Shaping a minibinder for a LUD domain

The surface this binder covers combines an exposed strand edge, a helix bearing nonpolar and charged side chains, and the loops around them. It belongs to a LUD domain-containing protein from Pseudomonadota. All structures and effects described here come from computation, not experiment.

Target sequence: MSARERILARIGTAIGNHDAEIDAYLVEHPRGPAPALRDNLITHFRERALQLSSDVIEVAHPGEIPAQVAHYLAERGLPPRGACWPVVGSLPWGEANLEIAVRGANSQDMVGITGTFCAIAETGTLMMLSGPETPPSNSLLPETHIAILNTRRIVASMEDAWDLLRKEHKAPPRAVNFISGPSRTADIEQTVTLGAHGPYRVLIILVNA

Starting binder, 70 residues: SDPNELILLFPMRGLFTEAHAEYQARQWIDRFFPGEEFEIEIESESDSEDGEIGEDTAVTYLVTMRRLRR

In silico complex, binder last:
């Protein structure tokens, strides 16, 4: 097998695993609402997220995400590079001329890209679990946070989010972070401390699978 | 770091208060450790210069939950 054939096979596997990995992290949970109730949750979440000054983009397919991210960054004069969680690392970032590294973000990264454990429609809130493959640095250190969220993982209330967490996780994560829109301060470096700071920009990409 | 220490971070806005943060911490505890006692410490900071909390004021709550073995 030629090197070219191996590369193409890996791209094909990545695209396929890509959808499977995205679906696994974004998987429907047993308590997902009926389609009509889910549409109400999506609408309510979107409205609250916009009220909190997050940007919201909907896509029908995960393959659309890299082009949307590239467009979003270009419009804002942001660099076409960033750090992401493994779960979204298989997206075809390179086809959109994006340099996305699978690693935790550091203070020099301007863009962090993550999945999302779930979202809370009532408050427009993203819920993030901290772990080795989900470092909170990607959502909290860069000035721009891009969160990928399956619409099937939008729940009504924070209590519903706790129920989902308990159902899906045997032991509690050591830390849980909520994201309710961008920070209003323009601090260049933001940290997880007793500050009223978070990412300067939040883009939420809703994947309506 | 204390292995019995668990952390919730709520960067919230508006009328979400310290009491809401504590209530949500209790909901989490009841699901994972029903009937067990925890010490809950809440620290907060807002972006308000005059201390006035409005609907658009960002308030971050850091909730530290420590399991009490006795």
């Amino acid at each position: 097998m030629s090197a070219r054939e191996r590369i193409l096979a890996r791209i094909g596997t990545a695209i396929g695993n890509h959808d499977a990995e995205i679906d696994a992290y974004l998987v429907e949970h047993p308590r997902g609402p009926a389609p009509a109730l889910r549409d109400n949750l999506i609408t309510h979440f979107r409205e609250r997220a916009l009220q909190l000054s997050s940007d919201v983009i909907e896509v029908a397919h995960p393959g659309e995400i890299p082009a949307q991210v590239a467009h979003y960054l270009a419009e804002r004069g942001l660099p076409p590079r960033g750090a992401c969680w493994p779960v979204v690392g298989s997206l075809p970032w390179g086809e959109a001329n994006l340099e996305i590294a699978v690693r935790g973000a550091n203070s020099q990264d301007m863009v962090g890209i993550t999945g999302t454990f779930c979202a809370i429609a009532e408050t427009g809130t993203l819920m993030m679990l901290s772990g080795p493959e989900t470092p909170p640095s990607n959502s909290l250190l860069p000035e721009t946070h891009i969160a990928i969220l399956n619409t099937r993982r939008i729940v009504a209330s924070m209590e519903d989010a706790w129920d989902l967490l308990r159902k899906e996780h045997k032991a509690p994560p050591r830390a849980v972070n909520f994201i309710s829109g961008p920070s209003r301060t323009a601090d260049i470096e933001q940290t997880v401390t007793l500050g009223a700071h978070g990412p300067y920009r939040v883009l939420i990409i809703l994947v309506n699978a | 770091s204390d292995p019995n220490e668990l952390i919730l971070l709520f960067p919230m806005r508006g009328l979400f208060t310290e009491a809401h943060a504590e209530y949500q911490a209790r909901q989490w505890i009841d699901r994972f450790f029903p009937g067990e006692e925890f010490e809950i410490e809440i620290e907060s900071e807002s972006d308000s210069e005059d201390g006035e909390i409005g609907e658009d004021t960002a308030v971050t709550y850091l909730v530290t939950m420590r399991r009490l073995r006795r």

At the outset, the binder's first strand pairs with the target backbone at Arg174, Val176 and Phe178. The binder's helix lays Gln24, Trp28, Arg31 and Phe32 around the target's Trp162 and Pro172. Each variant is built on the best design so far, called the working design.

1. Could lysine in place of Arg13 give the binder a tighter hold on the target? Result: No, the predicted hold stays similar. On the first strand, arginine rests against target Leu52 and Arg184 and hydrogen-bonds to the Pro182 backbone, while lysine only grazes this area. Lost contacts may be offset by relief of repulsion from target Arg184. Arg13 stays.

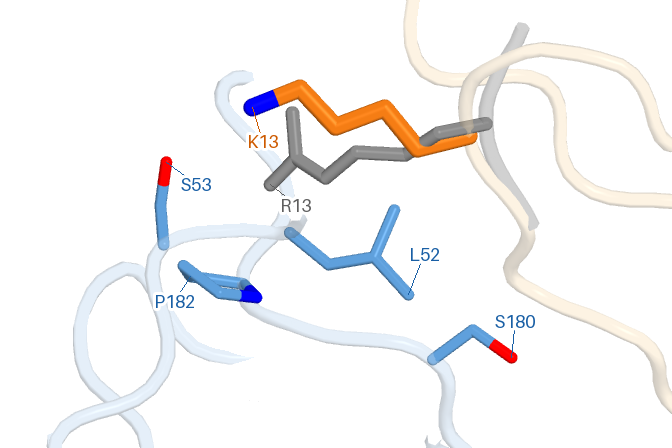
Lysine in place of Arg13 near target Leu52, Ser180 and Pro182, with the old side chain gray, the new one orange and target residues blue. Throughout, dashed lines are the polar contacts of just the one model drawn; the text follows the consensus of the predictions, so the two can differ.

2. Suppose phenylalanine in place of Leu8 and lysine in place of Arg31 were present. Would this be a poorer binder? Result: Yes, a far poorer one is predicted. Leu8, on the first strand, nestles against target Trp162 and Val176. Arg31, on the helix, lies against target Trp162 and Arg166 and forms a salt bridge with Asp163. The variant cannot be placed reliably, so crowding by the ring and lysine's shorter reach are only possible explanations. Neither substitution is kept.

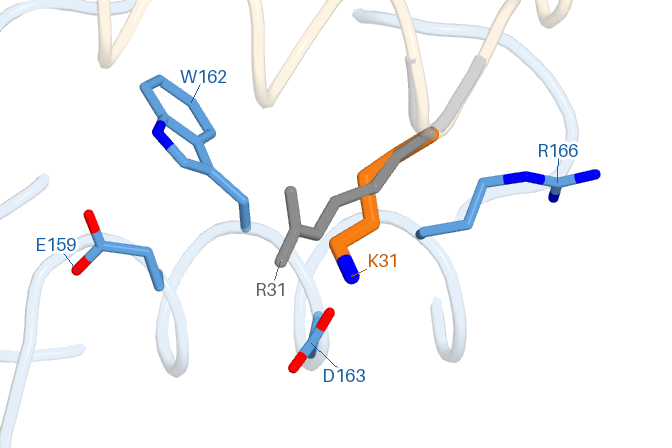
Lysine in place of Arg31, overlaid on the earlier pose beside target Trp162, Asp163 and Arg166.

3. Should we expect lysine in place of Ala58 and methionine in place of Leu62 to leave binding intact, or change it? Result: Change it for the better, in the prediction. Both sit on the third strand. Where alanine has no lasting contact, lysine hydrogen-bonds to the backbone of target Gly181 and Pro182 and touches Ala196. Position 62 trades target Leu194 for target Arg10. Lysine's amino group suits backbone carbonyls and may explain the gain, but the substitutions are not tested apart. Both enter the working design.

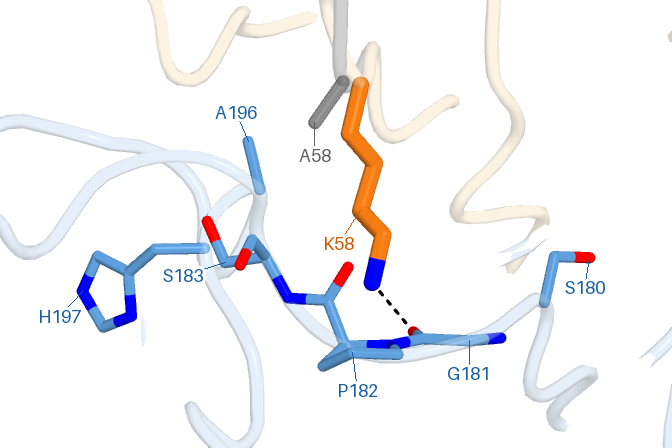
Lysine in place of Ala58 near target Gly181, Pro182 and Ala196.

4. Could methionine in place of Arg31 and arginine in place of Glu45 tighten the hold? Result: No, the predicted hold is far looser. Methionine cannot reproduce the salt bridge to target Asp163. Glu45, on the second strand, pairs with target Arg6 and hydrogen-bonds to the backbone of Thr193 and Leu194, so reversing its charge could also be costly. No dependable pose emerges, and neither substitution can be singled out. Both are dropped.

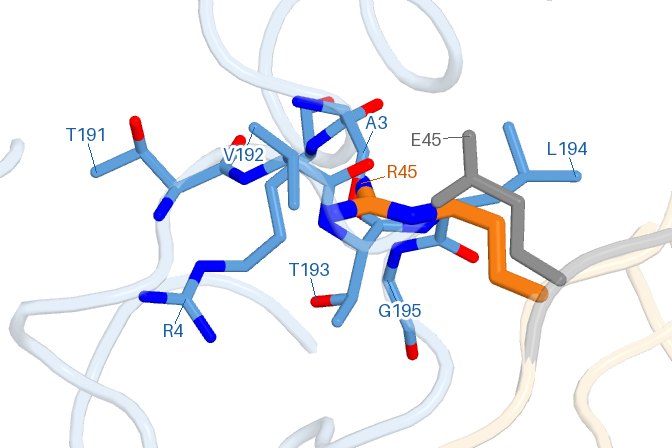
Arginine in place of Glu45, overlaid on the earlier pose beside target Thr193 and Leu194.

5. Suppose lysine in place of Arg13 returns, now in the updated working design. Would binding suffer? Result: No, it is predicted to be about as good as before. This time lysine retains the contacts with target Leu52 and Pro182, adds a hydrogen bond to the Leu52 backbone and leaves Arg184. The exchange appears even, and Arg13 remains.

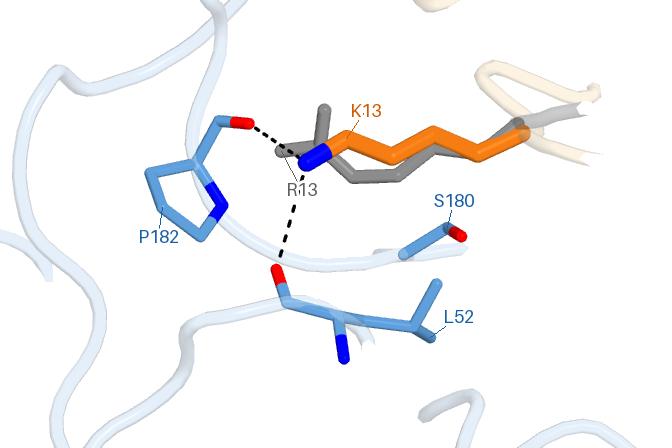
Lysine in place of Arg13 beside target Leu52, Ser180 and Pro182.

6. Should we expect leucine in place of Phe10 to preserve binding, or change it? Result: Change it, with a large predicted improvement. Either side chain on the first strand meets target Met158 and Phe178. With leucine, however, binder Leu8 also reaches Phe178, and binder Pro11 settles against target Ile179 and Ser180, though it loses a hydrogen bond to the latter. The smaller nonpolar side chain probably lets the strand seat more snugly. Leu10 is carried forward.

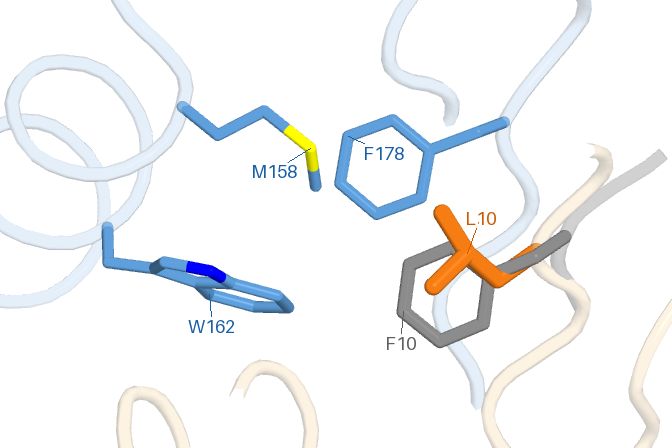
Leucine in place of Phe10 among target Met158, Trp162 and Phe178.

7. Could histidine in place of Pro11 give a tighter hold? Result: Yes, the modelled hold is tighter. Proline lies against target Phe178, Ile179 and Ser180. In a shifted pose, histidine forms backbone-to-backbone hydrogen bonds with Phe178 and Ser180 and contacts Leu140, Ile179 and Ser183. Proline has no backbone NH to donate, so the benefit plausibly comes from longer strand pairing, perhaps helped by the histidine ring. His11 joins the working design.

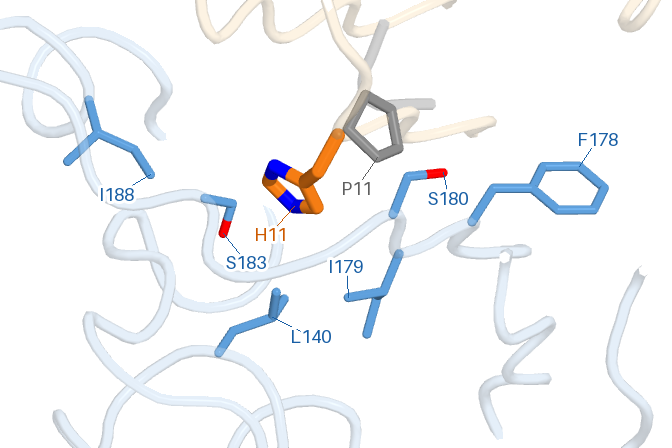
Histidine in place of Pro11 beside target Leu140, Phe178, Ile179, Ser180 and Ser183.

8. Suppose the binder carried glutamine in place of Asn4. Would it become a poorer binder? Result: No, it is computed to be about as good. This loop asparagine has no regular partner, and the longer glutamine merely brushes target Arg174, probably too lightly to matter. Asn4 stays.

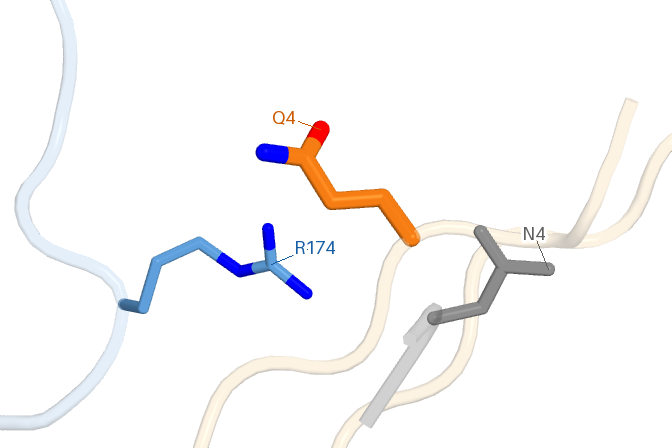
Glutamine in place of Asn4 near target Arg174.

9. Should asparagine in place of Tyr23 leave binding intact, or alter it? Result: Predicted binding is left intact. Tyrosine on the helix hydrogen-bonds to target Glu159, which asparagine scarcely reaches. The pose moves and binder Gln27 bonds to Glu159 instead, which may compensate. The working design is unchanged.

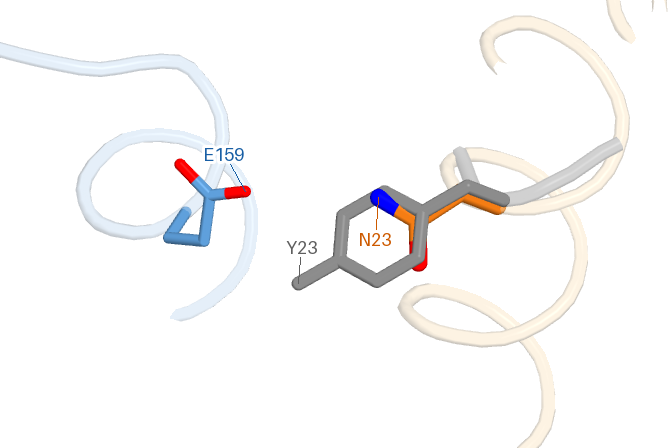
Asparagine in place of Tyr23 near target Glu159.

10. Could valine in place of Pro3 and isoleucine in place of Met62 strengthen the hold? Result: No, the computed hold stays similar. Loop position 3 skims target Arg174 either way, with valine also brushing Pro172. Position 62 exchanges faint contact with target Thr191 and Thr193 for faint contact with Ala196. Both sites seem peripheral, and neither substitution is retained.

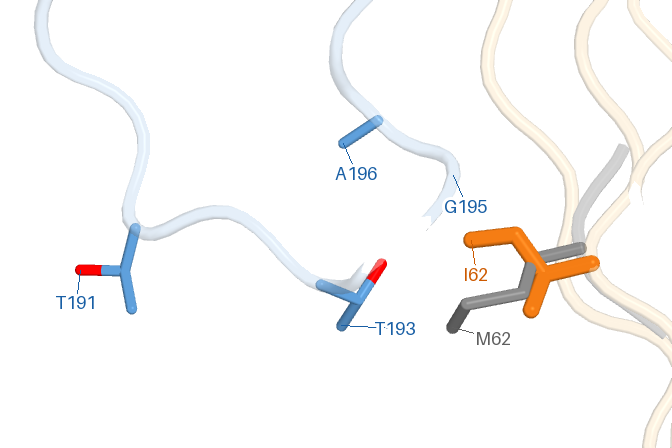
Isoleucine in place of Met62 near target Thr191, Thr193 and Ala196.

11. Suppose we had phenylalanine in place of Leu6 and glutamate in place of Arg13. Would the binder be poorer? Result: No, about as good as before, by prediction. On the first strand, phenylalanine keeps leucine's contact with target Arg174 and adds Pro172. Glutamate gives up arginine's hydrogen bonds to the backbone of target Leu52, Ser180 and Pro182, but forms a salt bridge with Arg48 as the pose shifts. Gains and losses may cancel, and the pair is set aside.

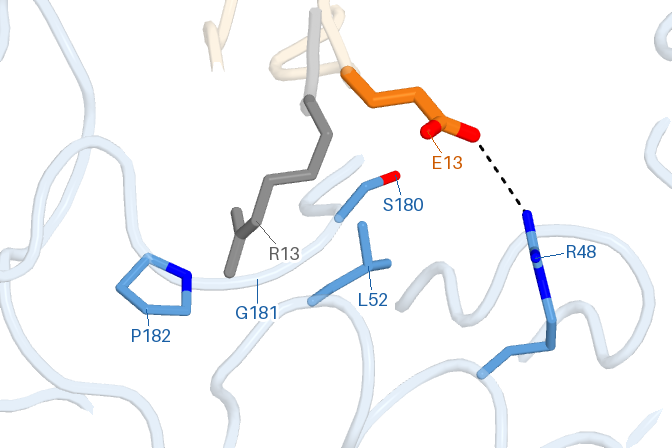
Glutamate in place of Arg13 near target Arg48, Leu52, Ser180 and Pro182.

12. Should we expect glutamate in place of Met62 to change binding, or leave it intact? Result: Leave it intact, as modelled. Methionine only grazes target Thr191 and Thr193, and glutamate finds no consistent partner, so there is apparently little to lose. Met62 stays.

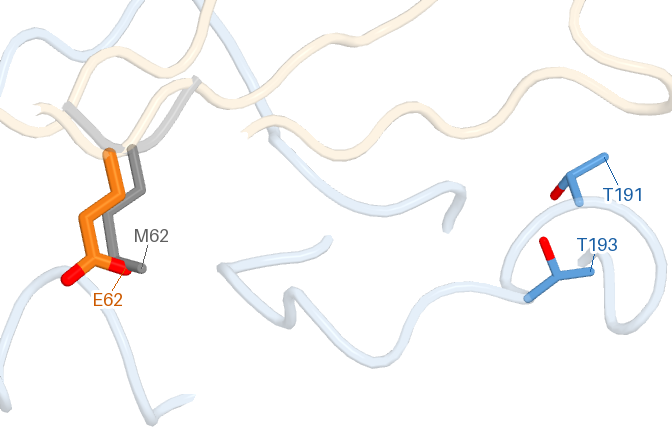
Glutamate in place of Met62 near target Thr191 and Thr193.

13. Could phenylalanine in place of Trp28 give a firmer hold? Result: No, a similar hold is predicted. From the binder's helix, both rings lean on target Trp162, Pro173 and Val176. Phenylalanine loses Ala175 but picks up Leu165 and Pro172, suggesting that this nonpolar patch accepts either aromatic shape. Trp28 remains.

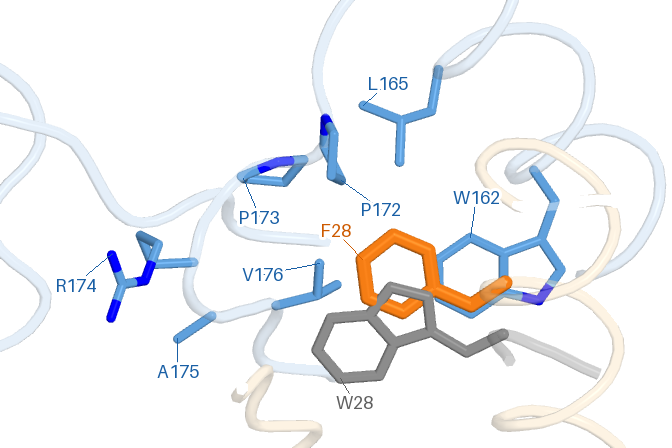
Phenylalanine in place of Trp28 among target Trp162, Leu165, Pro172, Pro173 and Val176.

14. Suppose asparagine in place of Ser46 were present. Would binding weaken? Result: No, it is expected to stay about the same. Neither residue on the second strand engages the target steadily. Binder Glu45 gains hydrogen bonds to target Thr193, without evident benefit, and the variant is not adopted.

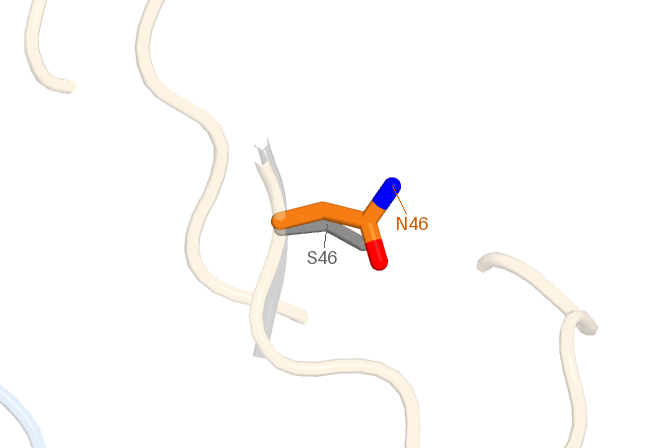
Asparagine in place of Ser46, with no target residue close enough to draw.

15. Should alanine in place of Ser46 leave binding intact, or change it? Result: It stays intact in the prediction. Alanine likewise lacks a stable target contact, so the serine hydroxyl seems dispensable, although binder Asp47 gains a hydrogen bond to target Thr185. Ser46 stays.

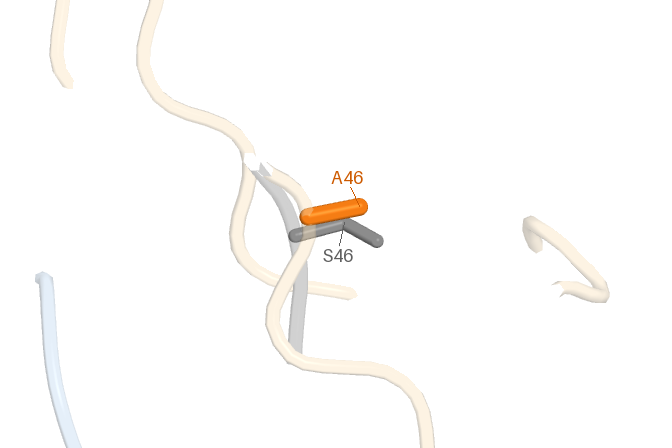
Alanine in place of Ser46, with no target residue near enough to show.

The best design overall is variant 7, which is predicted to bind far better than the start. It carries leucine in place of Phe10, histidine in place of Pro11, lysine in place of Ala58 and methionine in place of Leu62.

Final sequence: SDPNELILLLHMRGLFTEAHAEYQARQWIDRFFPGEEFEIEIESESDSEDGEIGEDTKVTYMVTMRRLRR

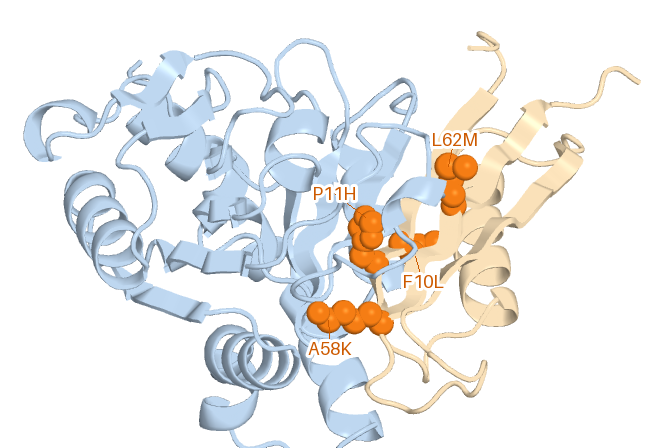
The whole final complex, with the target pale blue, the binder pale orange and side chains that differ from the start as orange spheres.

What, then, does this target want? The predictions favor a binder strand whose positions 7, 9 and 11 pair with the target backbone from Arg174 to Ser180. Along that strand, they prefer leucine to phenylalanine at 10, against target Phe178, and histidine, with its backbone NH, to proline at 11. The favored helix offers aromatic rings at 28 and 32 to the nonpolar patch around target Trp162 and Pro172, and arginine at 31 to target Asp163. Lysine at 58, which ends up against target Ser183 and Thr185, is probably useful too.

Binder positions 3, 4, 6, 13, 23, 46 and 62 tolerate the substitutions tried. The predictions argue against changing Arg31 together with either a bulkier residue at 8 or a reversed charge at 45, though the share of each substitution in those losses is unresolved.